# Minibinder mutants against methylated-DNA--[protein]-cysteine S-methyltransferase

The target was methylated-DNA--[protein]-cysteine S-methyltransferase from Pseudomonadota.

Target sequence: MPTALSPITPILKLPVCVLGVRWAESAIEEILFLPPGTPLQATQHALGDLFHREIAHYLAQPEYVMTLPLLKRGTAFQNRVWAEISATPAGRTCTYGDIAQRLDSAPRAVGQACGANPFPVVVPCHRVVGKQSLGGFAKQTTDWLIQTKQWLLAREAGN

Starting binder: DIVEALRELAARGDYPLYLVSRAAIYALRRGSGSLEDLRRAVRRVVSRFLRNNPGIDPAELERIKERVLRRAEREIRRRR

The two are predicted to dock like this:
């Protein structure tokens, strides 16, 4: 097993969190939500400017289809879930049960795959909600992570 | 209908396939639903993806584009 993962670069401040990126050579290995107040770091990675431009465009126009290069990851099932998520338009949501029914699976398994999404925002897992509640986000129910989900949904709804 | 067929294709694919399929769905929902509008939208996304991913095999992305377009053409033909 490798002794260390590539470092996370806190690269972009949002009102409710900081976006971090783990870089691969010519792709994004992972996008993460980091706590608000995390200090930003400059990046020398060739994709840094592209990341900023693509996210800025999405924030201004949530229907924009981002074309960021993403490292191929996940199991076949995880990728089927992430594809269902990606088919959900900005300004709309779907439930874990909706996806589970389409994939002949269970809501708990879909929720675990949603939480395992290595590319939040770009693969818009914030659009997946519980039937009676917002549900968790990024495998957690921490207040600033739930606030991040709420902020993304509100922005997509035309706020 | 054709949007559901494209969504189904996206659900089965890897990341480039679902990205191209998503662009086609958005184009159909915002435009006239014509095959010409669909081709234009998909071409635009493929061009941006190639620009943003210089290491990707252009032939692979072309095959994905053709797969999405063939599925869309089949669905339009079935409904006419």
């Amino acid at each position: 097993m490798p002794t260390a993962l590539s470092p996370i670069t806190p690269i972009l401040k949002l009102p409710v969190c900081v976006l971090g990126v783990r870089w691969a050579e010519s792709a994004i290995e992972e996008i993460l939500f980091l706590p608000p107040g995390t200090p930003l770091q400059a990046t020398q990675h060739a994709l840094g400017d592209l990341f900023h431009r693509e996210i800025a465009h999405y924030l201004a126009q949530p229907e924009y289809v981002m074309t960021l290069p993403l490292l191929k990851r996940g199991t076949a099932f995880q990728n089927r879930v992430w594809a269902e998520i990606s088919a959900t338009p900005a300004g709309r949501t779907c439930t874990y049960g909706d996806i589970a029914q389409r994939l002949d699976s269970a809501p708990r398994a879909v929720g675990q795959a949603c939480g395992a999404n290595p590319f939040p925002v770009v693969v818009p897992c914030h659009r997946v909600v519980g039937k009676q509640s917002l549900g968790g986000f990024a495998k957690q129910t921490t207040d600033w992570l739930i606030q991040t989900k709420q902020w993304l949904l509100a922005r997509e709804a035309g706020n | 209908d054709i949007v559901e067929a494209l969504r189904e294709l996206a659900a089965r694919g890897d990341y480039p396939l679902y990205l191209v399929s998503r662009a086609a769905i958005y184009a159909l929902r915002r435009g006239s639903g014509s095959l010409e509008d669909l081709r234009r939208a998909v071409r635009r996304v493929v061009s941006r993806f190639l620009r943003n991913n210089p290491g990707i095999d252009p032939a692979e992305l072309e095959r994905i584009k053709e797969r999405v377009l063939r599925r869309a053409e089949r669905e339009i033909r079935r409904r006419r």

All structures and mutation effects were computed, and none was measured experimentally.

## Helices 2 and 3 of the binder

The first mutant changed the binder's tyrosine 15 to valine (helix 2) and asparagine 52 to tryptophan (helix 3). The starting design had no reliable placement on the target, so their contacts were unknown. Under these mutations, predicted affinity went down. The mutant could not be placed either, leaving the drop unexplained.

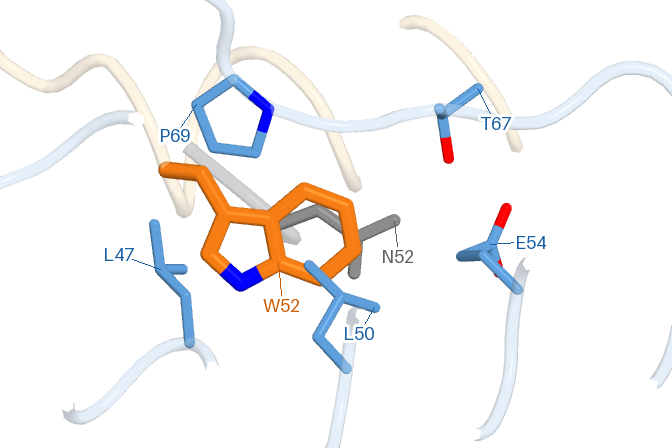
Asparagine 52 to tryptophan near target Leu50, Thr67 and Pro69, with the old side chain gray, the new one orange and target residues blue. In every panel, a dashed line is a polar contact in that particular model; only those that persist from model to model count as bonds in the text.

Again from the starting design, helix 2 took tyrosine 15 to proline and tyrosine 18 to tryptophan. For this binder, predicted association was strongly favored over the start, and it became the working design. A clear pose emerged, with Pro15 against target Leu70 and Trp18 across target Asn79, Trp82, Ala83, Ser86 and Val123. The broad indole plausibly suited this partly nonpolar patch, though neither mutation was tested alone.

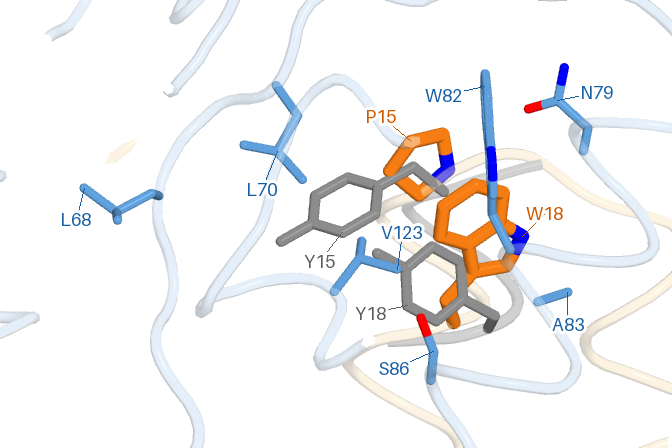
Tyrosine 18 to tryptophan and tyrosine 15 to proline, with target Leu70, Trp82, Ala83 and Val123.

Arginine 22 to lysine came with asparagine 53 to aspartate, in the loop after helix 3. Arg22 had touched target Val65 and hydrogen-bonded to the backbone of target Ser86 and Val122; Asn53 had bonded to the backbone of target Thr67. The predicted effect was strongly affinity-reducing. Those bonds disappeared, although binder Asn52 picked up the Thr67 backbone. Lys22 sat near the like-charged target Arg127, and aspartate lacks asparagine's hydrogen-bond donor, so either could have hurt.

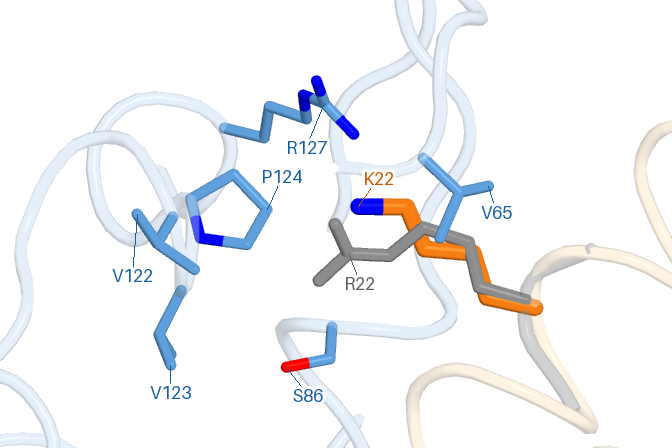
Arginine 22 to lysine, with target Val65, Ser86, Val122 and Arg127.

Helix 2 next took leucine 19 to lysine, arginine 22 to threonine and arginine 29 to phenylalanine. Leu19 had grazed target Val65, Met66 and Leu68, Arg22 had bonded to the target backbone, and Arg29 had rested on target Pro89. This variant showed much poorer predicted binding. No dependable pose remained, perhaps because a charge now faced nonpolar residues and threonine could not reach the backbone.

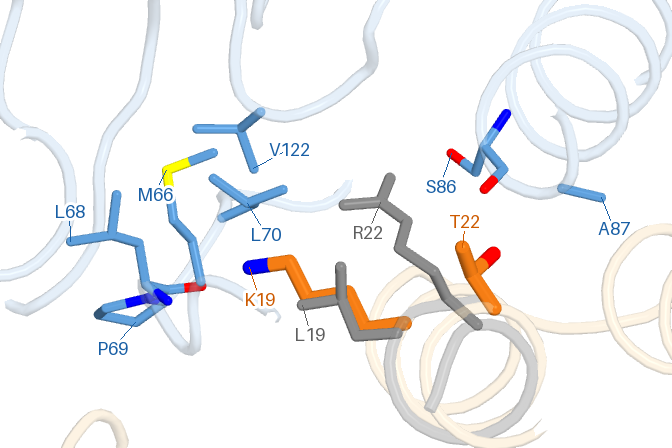
Arginine 22 to threonine and leucine 19 to lysine, overlaid on the earlier pose near target Met66, Leu68 and Ser86.

Valine 20 to leucine was paired with phenylalanine 49 to tyrosine. Val20, in helix 2, had no lasting target contact, while Phe49, in helix 3, lay against target Thr67. Basically, the pair pushed predicted binding upward, giving a new working design. Contacts at both positions stayed the same, so the cause was unclear. Elsewhere, binder Ala10 and Ala11 reached target Ala87 and Glu84, while Trp18 left target Asn79 and Trp82.

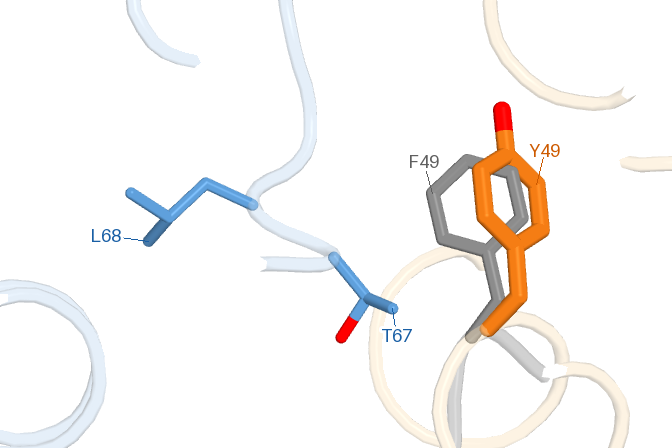
Phenylalanine 49 to tyrosine, with target Thr67 and Leu68.

## The target surface around Glu63, Ala83 and Pro89

One mutant combined alanine 11 to valine, tyrosine 26 to methionine and arginine 29 to asparagine. Ala11, in helix 1, had touched target Glu84. In helix 2, Tyr26 had covered target Glu63, Val65, Pro89 and Ala90, Arg29 had formed a salt bridge with Glu63, and both had bonded to the Ala90 backbone. Under these mutations, predicted affinity fell sharply. Val11 added target Arg80, but Met26 covered less and Asn29 only brushed Pro89. Losing the salt bridge and backbone bonds probably mattered.

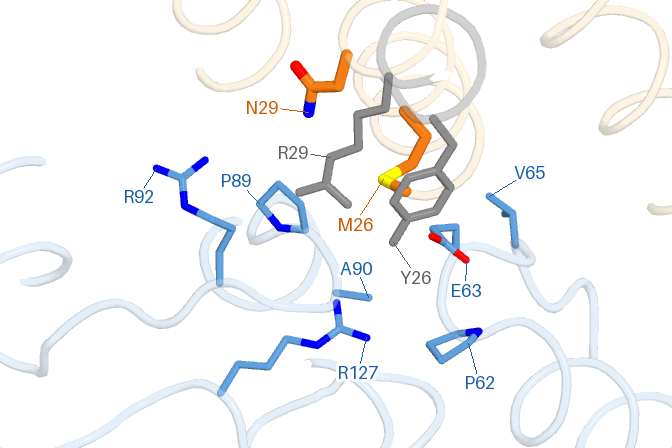
Tyrosine 26 to methionine and arginine 29 to asparagine, with target Glu63, Pro89 and Ala90.

Tyrosine 26 to methionine was also tried with alanine 11 to serine and arginine 22 to methionine. Besides the Tyr26 and Ala11 contacts, this affected Arg22's bond to the backbone of target Ser86. Predicted association was heavily disfavored relative to the working design. Ser11 made only glancing contact, Met22 and Met26 merely leaned on target Ser86 and Pro89, and Arg29 lost its salt bridge. Methionine's inability to donate a side-chain hydrogen bond was a likely factor.

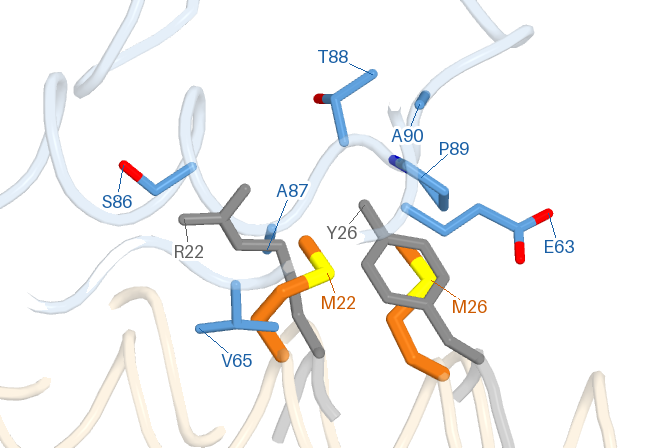
Tyrosine 26 and arginine 22 to methionine, with target Ser86, Pro89 and Ala90.

Glycine 13 to tyrosine, in the loop before helix 2, accompanied valine 45 to alanine in helix 3. Gly13 had skimmed target Ala83, and Val45 had met target Val65. The pair was predicted to be strongly affinity-reducing. The pose became uncertain; tyrosine may have strained the loop, or alanine may have left a gap at Val65.

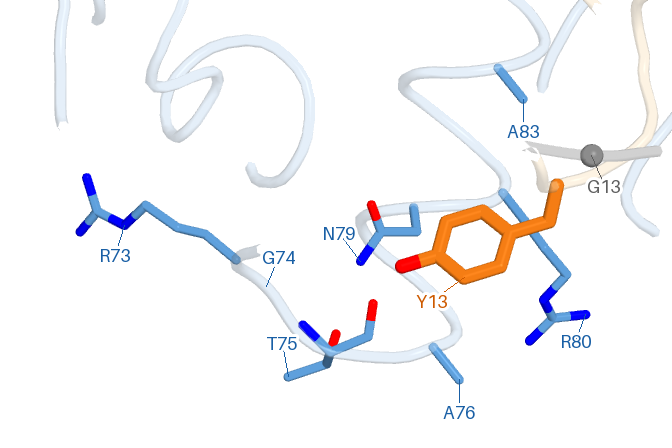
Glycine 13 to tyrosine, overlaid on the earlier pose near target Asn79, Arg80 and Ala83.

Isoleucine 25 to methionine and tyrosine 49 to glutamate replaced residues resting on target Pro89 and Thr67, respectively. The variant showed much poorer modelled binding. The binder shifted, Met25 moved to target Ala83, Glu84 and Ala87, and Glu49 made no stable contact. Binder Arg7 also left target Ala87 and Arg102. A carboxylate was probably a poor substitute for the ring against Thr67.

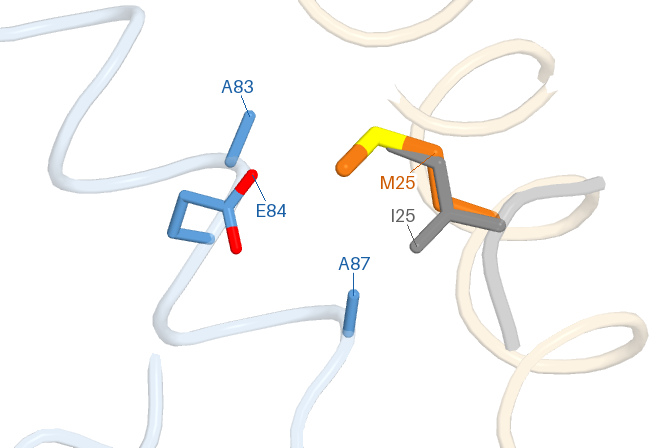
Isoleucine 25 to methionine near target Ala83, Glu84 and Ala87, with the old binder overlaid on the new pose.

Tyrosine 26 to lysine came with asparagine 52 to arginine. Tyr26 had spanned target Glu63 to Pro89 across their neighboring loops, while Asn52 had touched target Leu50 and bonded to Thr67. Together they pushed predicted binding steeply downward. No credible pose was found, suggesting that long, charged chains could not replace the flat ring or the compact amide.

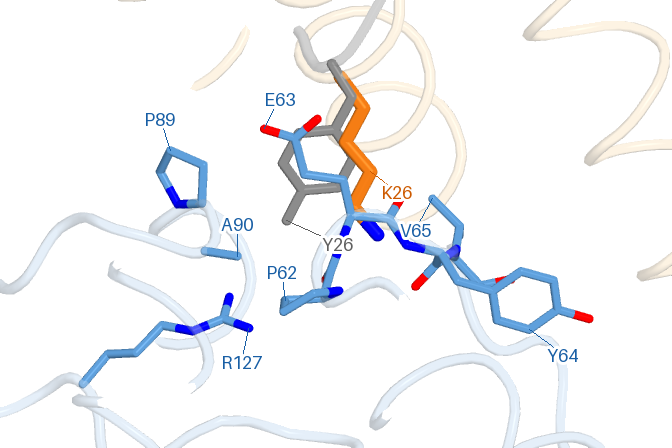
Tyrosine 26 to lysine, overlaid on the earlier pose near target Glu63, Val65, Pro89 and Arg127.

Isoleucine 25 to leucine and tyrosine 26 to glycine changed adjacent residues that both touched target Pro89. Under these mutations, computed affinity dropped a long way. Leu25 moved to target Ala87, Gly26 made no persistent contact, and binder Ala10 and Ala11 came off the target. Glycine likely both emptied the ring's site and loosened helix 2.

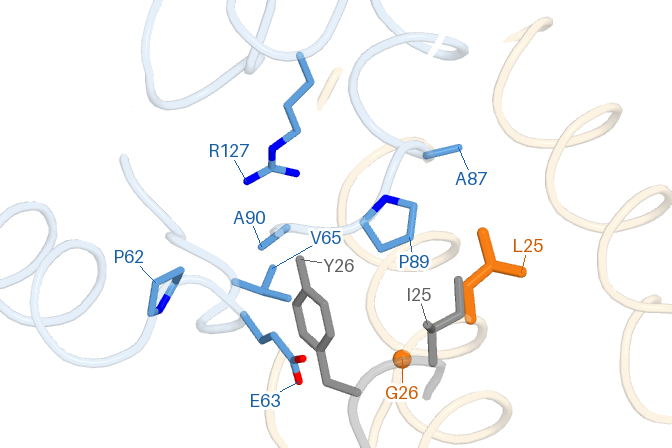
Tyrosine 26 to glycine and isoleucine 25 to leucine, with target Val65, Ala87, Pro89 and Ala90.

Glycine 13 to leucine, tryptophan 18 to glycine and tyrosine 49 to leucine were made together. Gly13 had grazed target Ala83, Trp18 had covered target Ala83, Ser86 and Val123, and Tyr49 had met target Thr67. Predicted association was strongly disfavored relative to the working design. The leucines kept their predecessors' contacts, but Gly18 held none, and Tyr26 lost much of its grip. Removing the indole was the likeliest cause, though it was not isolated.

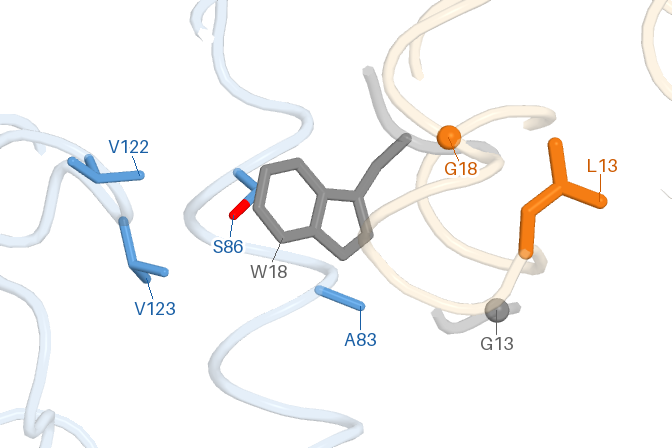
Tryptophan 18 to glycine and glycine 13 to leucine, with target Ala83, Ser86 and Val123.

## Helix 1, the loops and the polar contacts

Alanine 11 to arginine was combined with leucine 19 to valine and serine 32 to alanine. Ala11 had touched target Glu84, Leu19 had touched target Val65, and the loop residue Ser32 had no regular partner. The set was predicted to be affinity-enhancing and became the working design. Arg11 formed a salt bridge with Glu84 and reached target Leu103, while Val19 made only light contact. Binder Arg7 also met Glu84, and Trp18 regained target Asn79 and Trp82. The charge pairing plausibly helped despite nearby target Arg102, but the mutations were not separated.

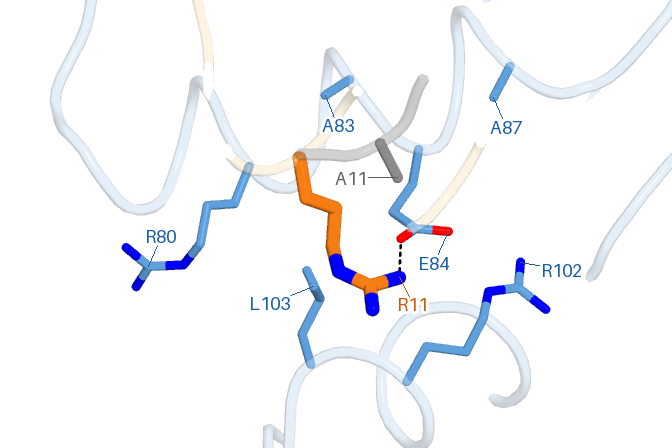
Alanine 11 to arginine, with target Glu84, Arg102 and Leu103.

Another mutant carried isoleucine 25 to tryptophan, tyrosine 49 to leucine and asparagine 53 to valine. Ile25 had brushed target Ala87 and Pro89, Tyr49 had lain on target Thr67, and Asn53 had bonded to its backbone and touched target Pro69. It showed much poorer predicted binding. It could not be placed reliably; tryptophan may have been too bulky, and valine could not keep the side-chain bond.

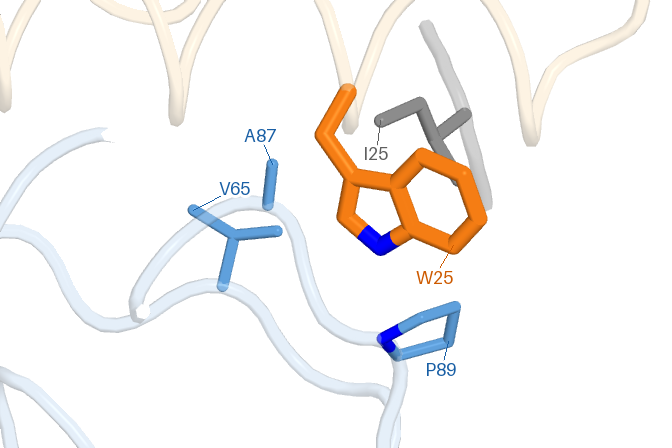
Isoleucine 25 to tryptophan, with target Val65, Ala87 and Pro89.

Two loop mutations followed, aspartate 14 to glycine and glycine 55 to aspartate. Asp14 had skimmed target Lys72, and Gly55 had no consistent contact. Basically, predicted binding went nowhere, and the working design stayed. Gly14 lost Lys72, Asp55 grazed target Ser26, and binder Trp18 and Arg22 exchanged some partners. Both loop positions appeared peripheral.

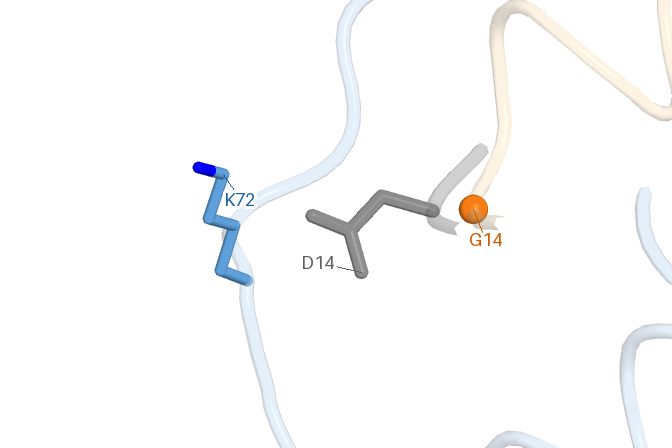
Aspartate 14 to glycine, with target Lys72.

Glycine 55 to aspartate was then paired with alanine 59 to glutamate in helix 4; neither original residue engaged the target. Under these mutations, predicted affinity held about steady, and they were not kept. Asp55 again only grazed target Ser26 and Glu59 found no partner, probably leaving both charges in solvent.

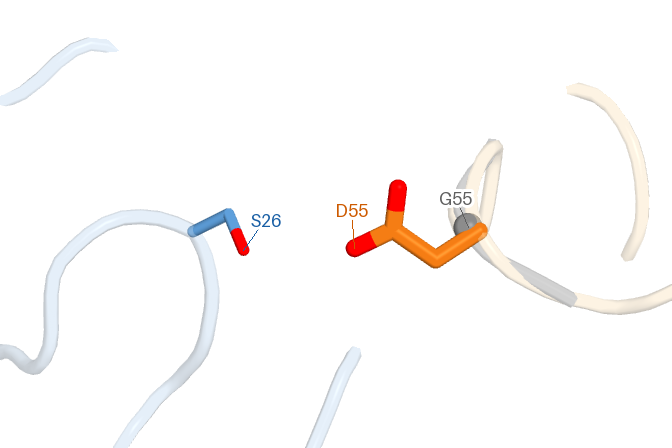
Glycine 55 to aspartate, with target Ser26.

Arginine 22 to histidine, arginine 29 to aspartate and arginine 48 to serine came together. Arg22 had bonded to the backbone of target Ser86, Arg29 had paired with target Glu63, and Arg48, in helix 3, had bonded to target Tyr64 and the Val65 backbone. Predicted association was on par with the working design, which was retained. His22 bonded to the backbone of target Ala83, Asp29 formed a salt bridge with target Arg92, and Ser48 bonded to target Thr67. Binder Tyr26 gained bonds to target Ser86 and Arg127. The new polar partners apparently offset the lost ones.

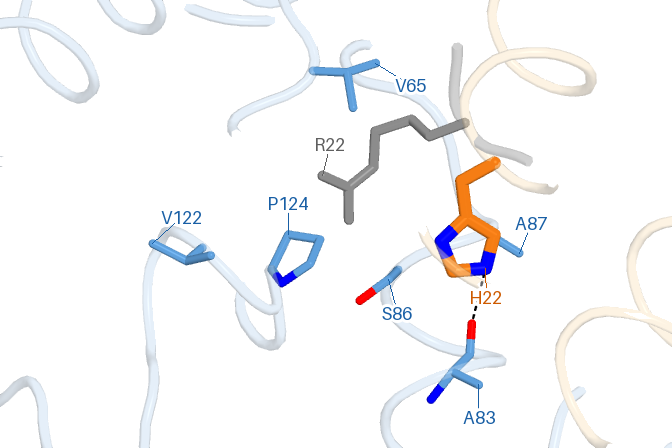
Arginine 22 to histidine, with target Ala83, Ser86 and Ala87.

Alanine 23 to valine joined arginine 29 to histidine and asparagine 53 to aspartate. Ala23 had skimmed target Val65, Arg29 had engaged target Glu63, Pro89 and Ala90, and Asn53 had bonded to the backbone of target Thr67. The predicted effect was strongly affinity-reducing. The binder shifted, and Val23 met Val65 while binder Val45 left it. His29 only brushed Pro89 and Asp53 lost the backbone bond, so unreplaced polar contacts probably contributed.

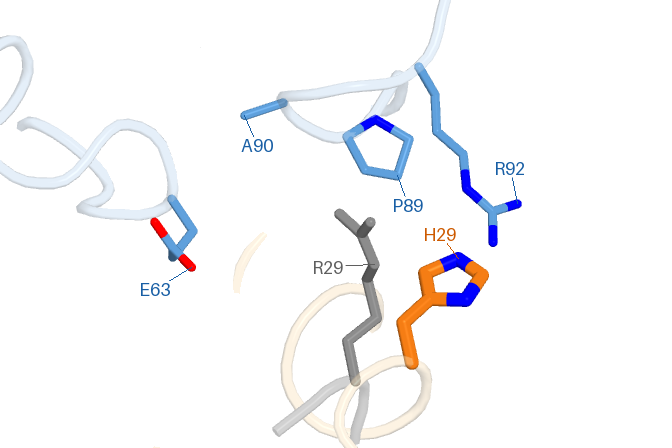
Arginine 29 to histidine, with target Glu63, Pro89, Ala90 and Arg92.

Glutamate 8 to arginine in helix 1 and glycine 33 to serine in a loop altered residues with no settled target contact. The variant showed essentially unchanged predicted binding and was not adopted. Neither new side chain engaged the target, which likely explained the indifference.

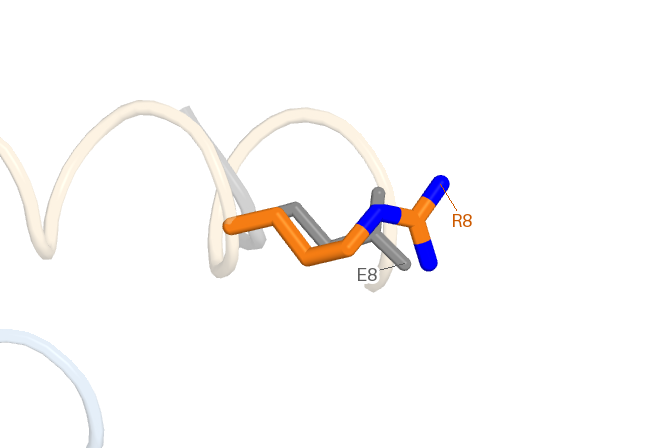
Glutamate 8 to arginine, with no target residue close enough to draw.

## What the target wanted from a binder

The best design was the mutant that introduced Arg11, Val19 and Ala32 while retaining Pro15, Trp18, Leu20 and Tyr49. It had a confidently modelled interface and far better predicted binding than the start.

Final binder: DIVEALRELARRGDPPLWVLSRAAIYALRRGAGSLEDLRRAVRRVVSRYLRNNPGIDPAELERIKERVLRRAEREIRRRR

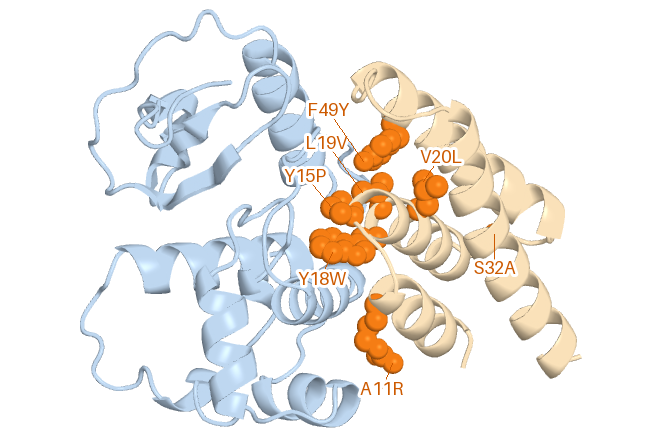
The final complex, with the target pale blue, the binder pale orange and side chains differing from the start as orange spheres.

The predictions favored aromatic anchors on binder helix 2: Trp18 against the target helix bearing Trp82, Ala83 and Ser86, and Tyr26 between target Val65 and Pro89, bonded to the Ala90 backbone. They also favored a hydrogen-bonding arginine or histidine at binder position 22, and a charge at 29 able to pair with target Glu63 or Arg92. In the best model, binder Arg30 also paired with Glu63, and binder Arg7 and Arg11 with target Glu84. Along target Tyr64 to Pro69, the favored binder residues were Val45, a polar side chain at 48, a ring at 49 and asparagines at 52 and 53.

The predictions disfavored mutants that removed either anchor, replaced Ile25, enlarged Gly13 or gave up polar bonds without finding new ones, while binder positions 8, 14, 33, 55 and 59 tolerated the mutations tried. Because every mutant carried several mutations, each single-position preference remained an inference.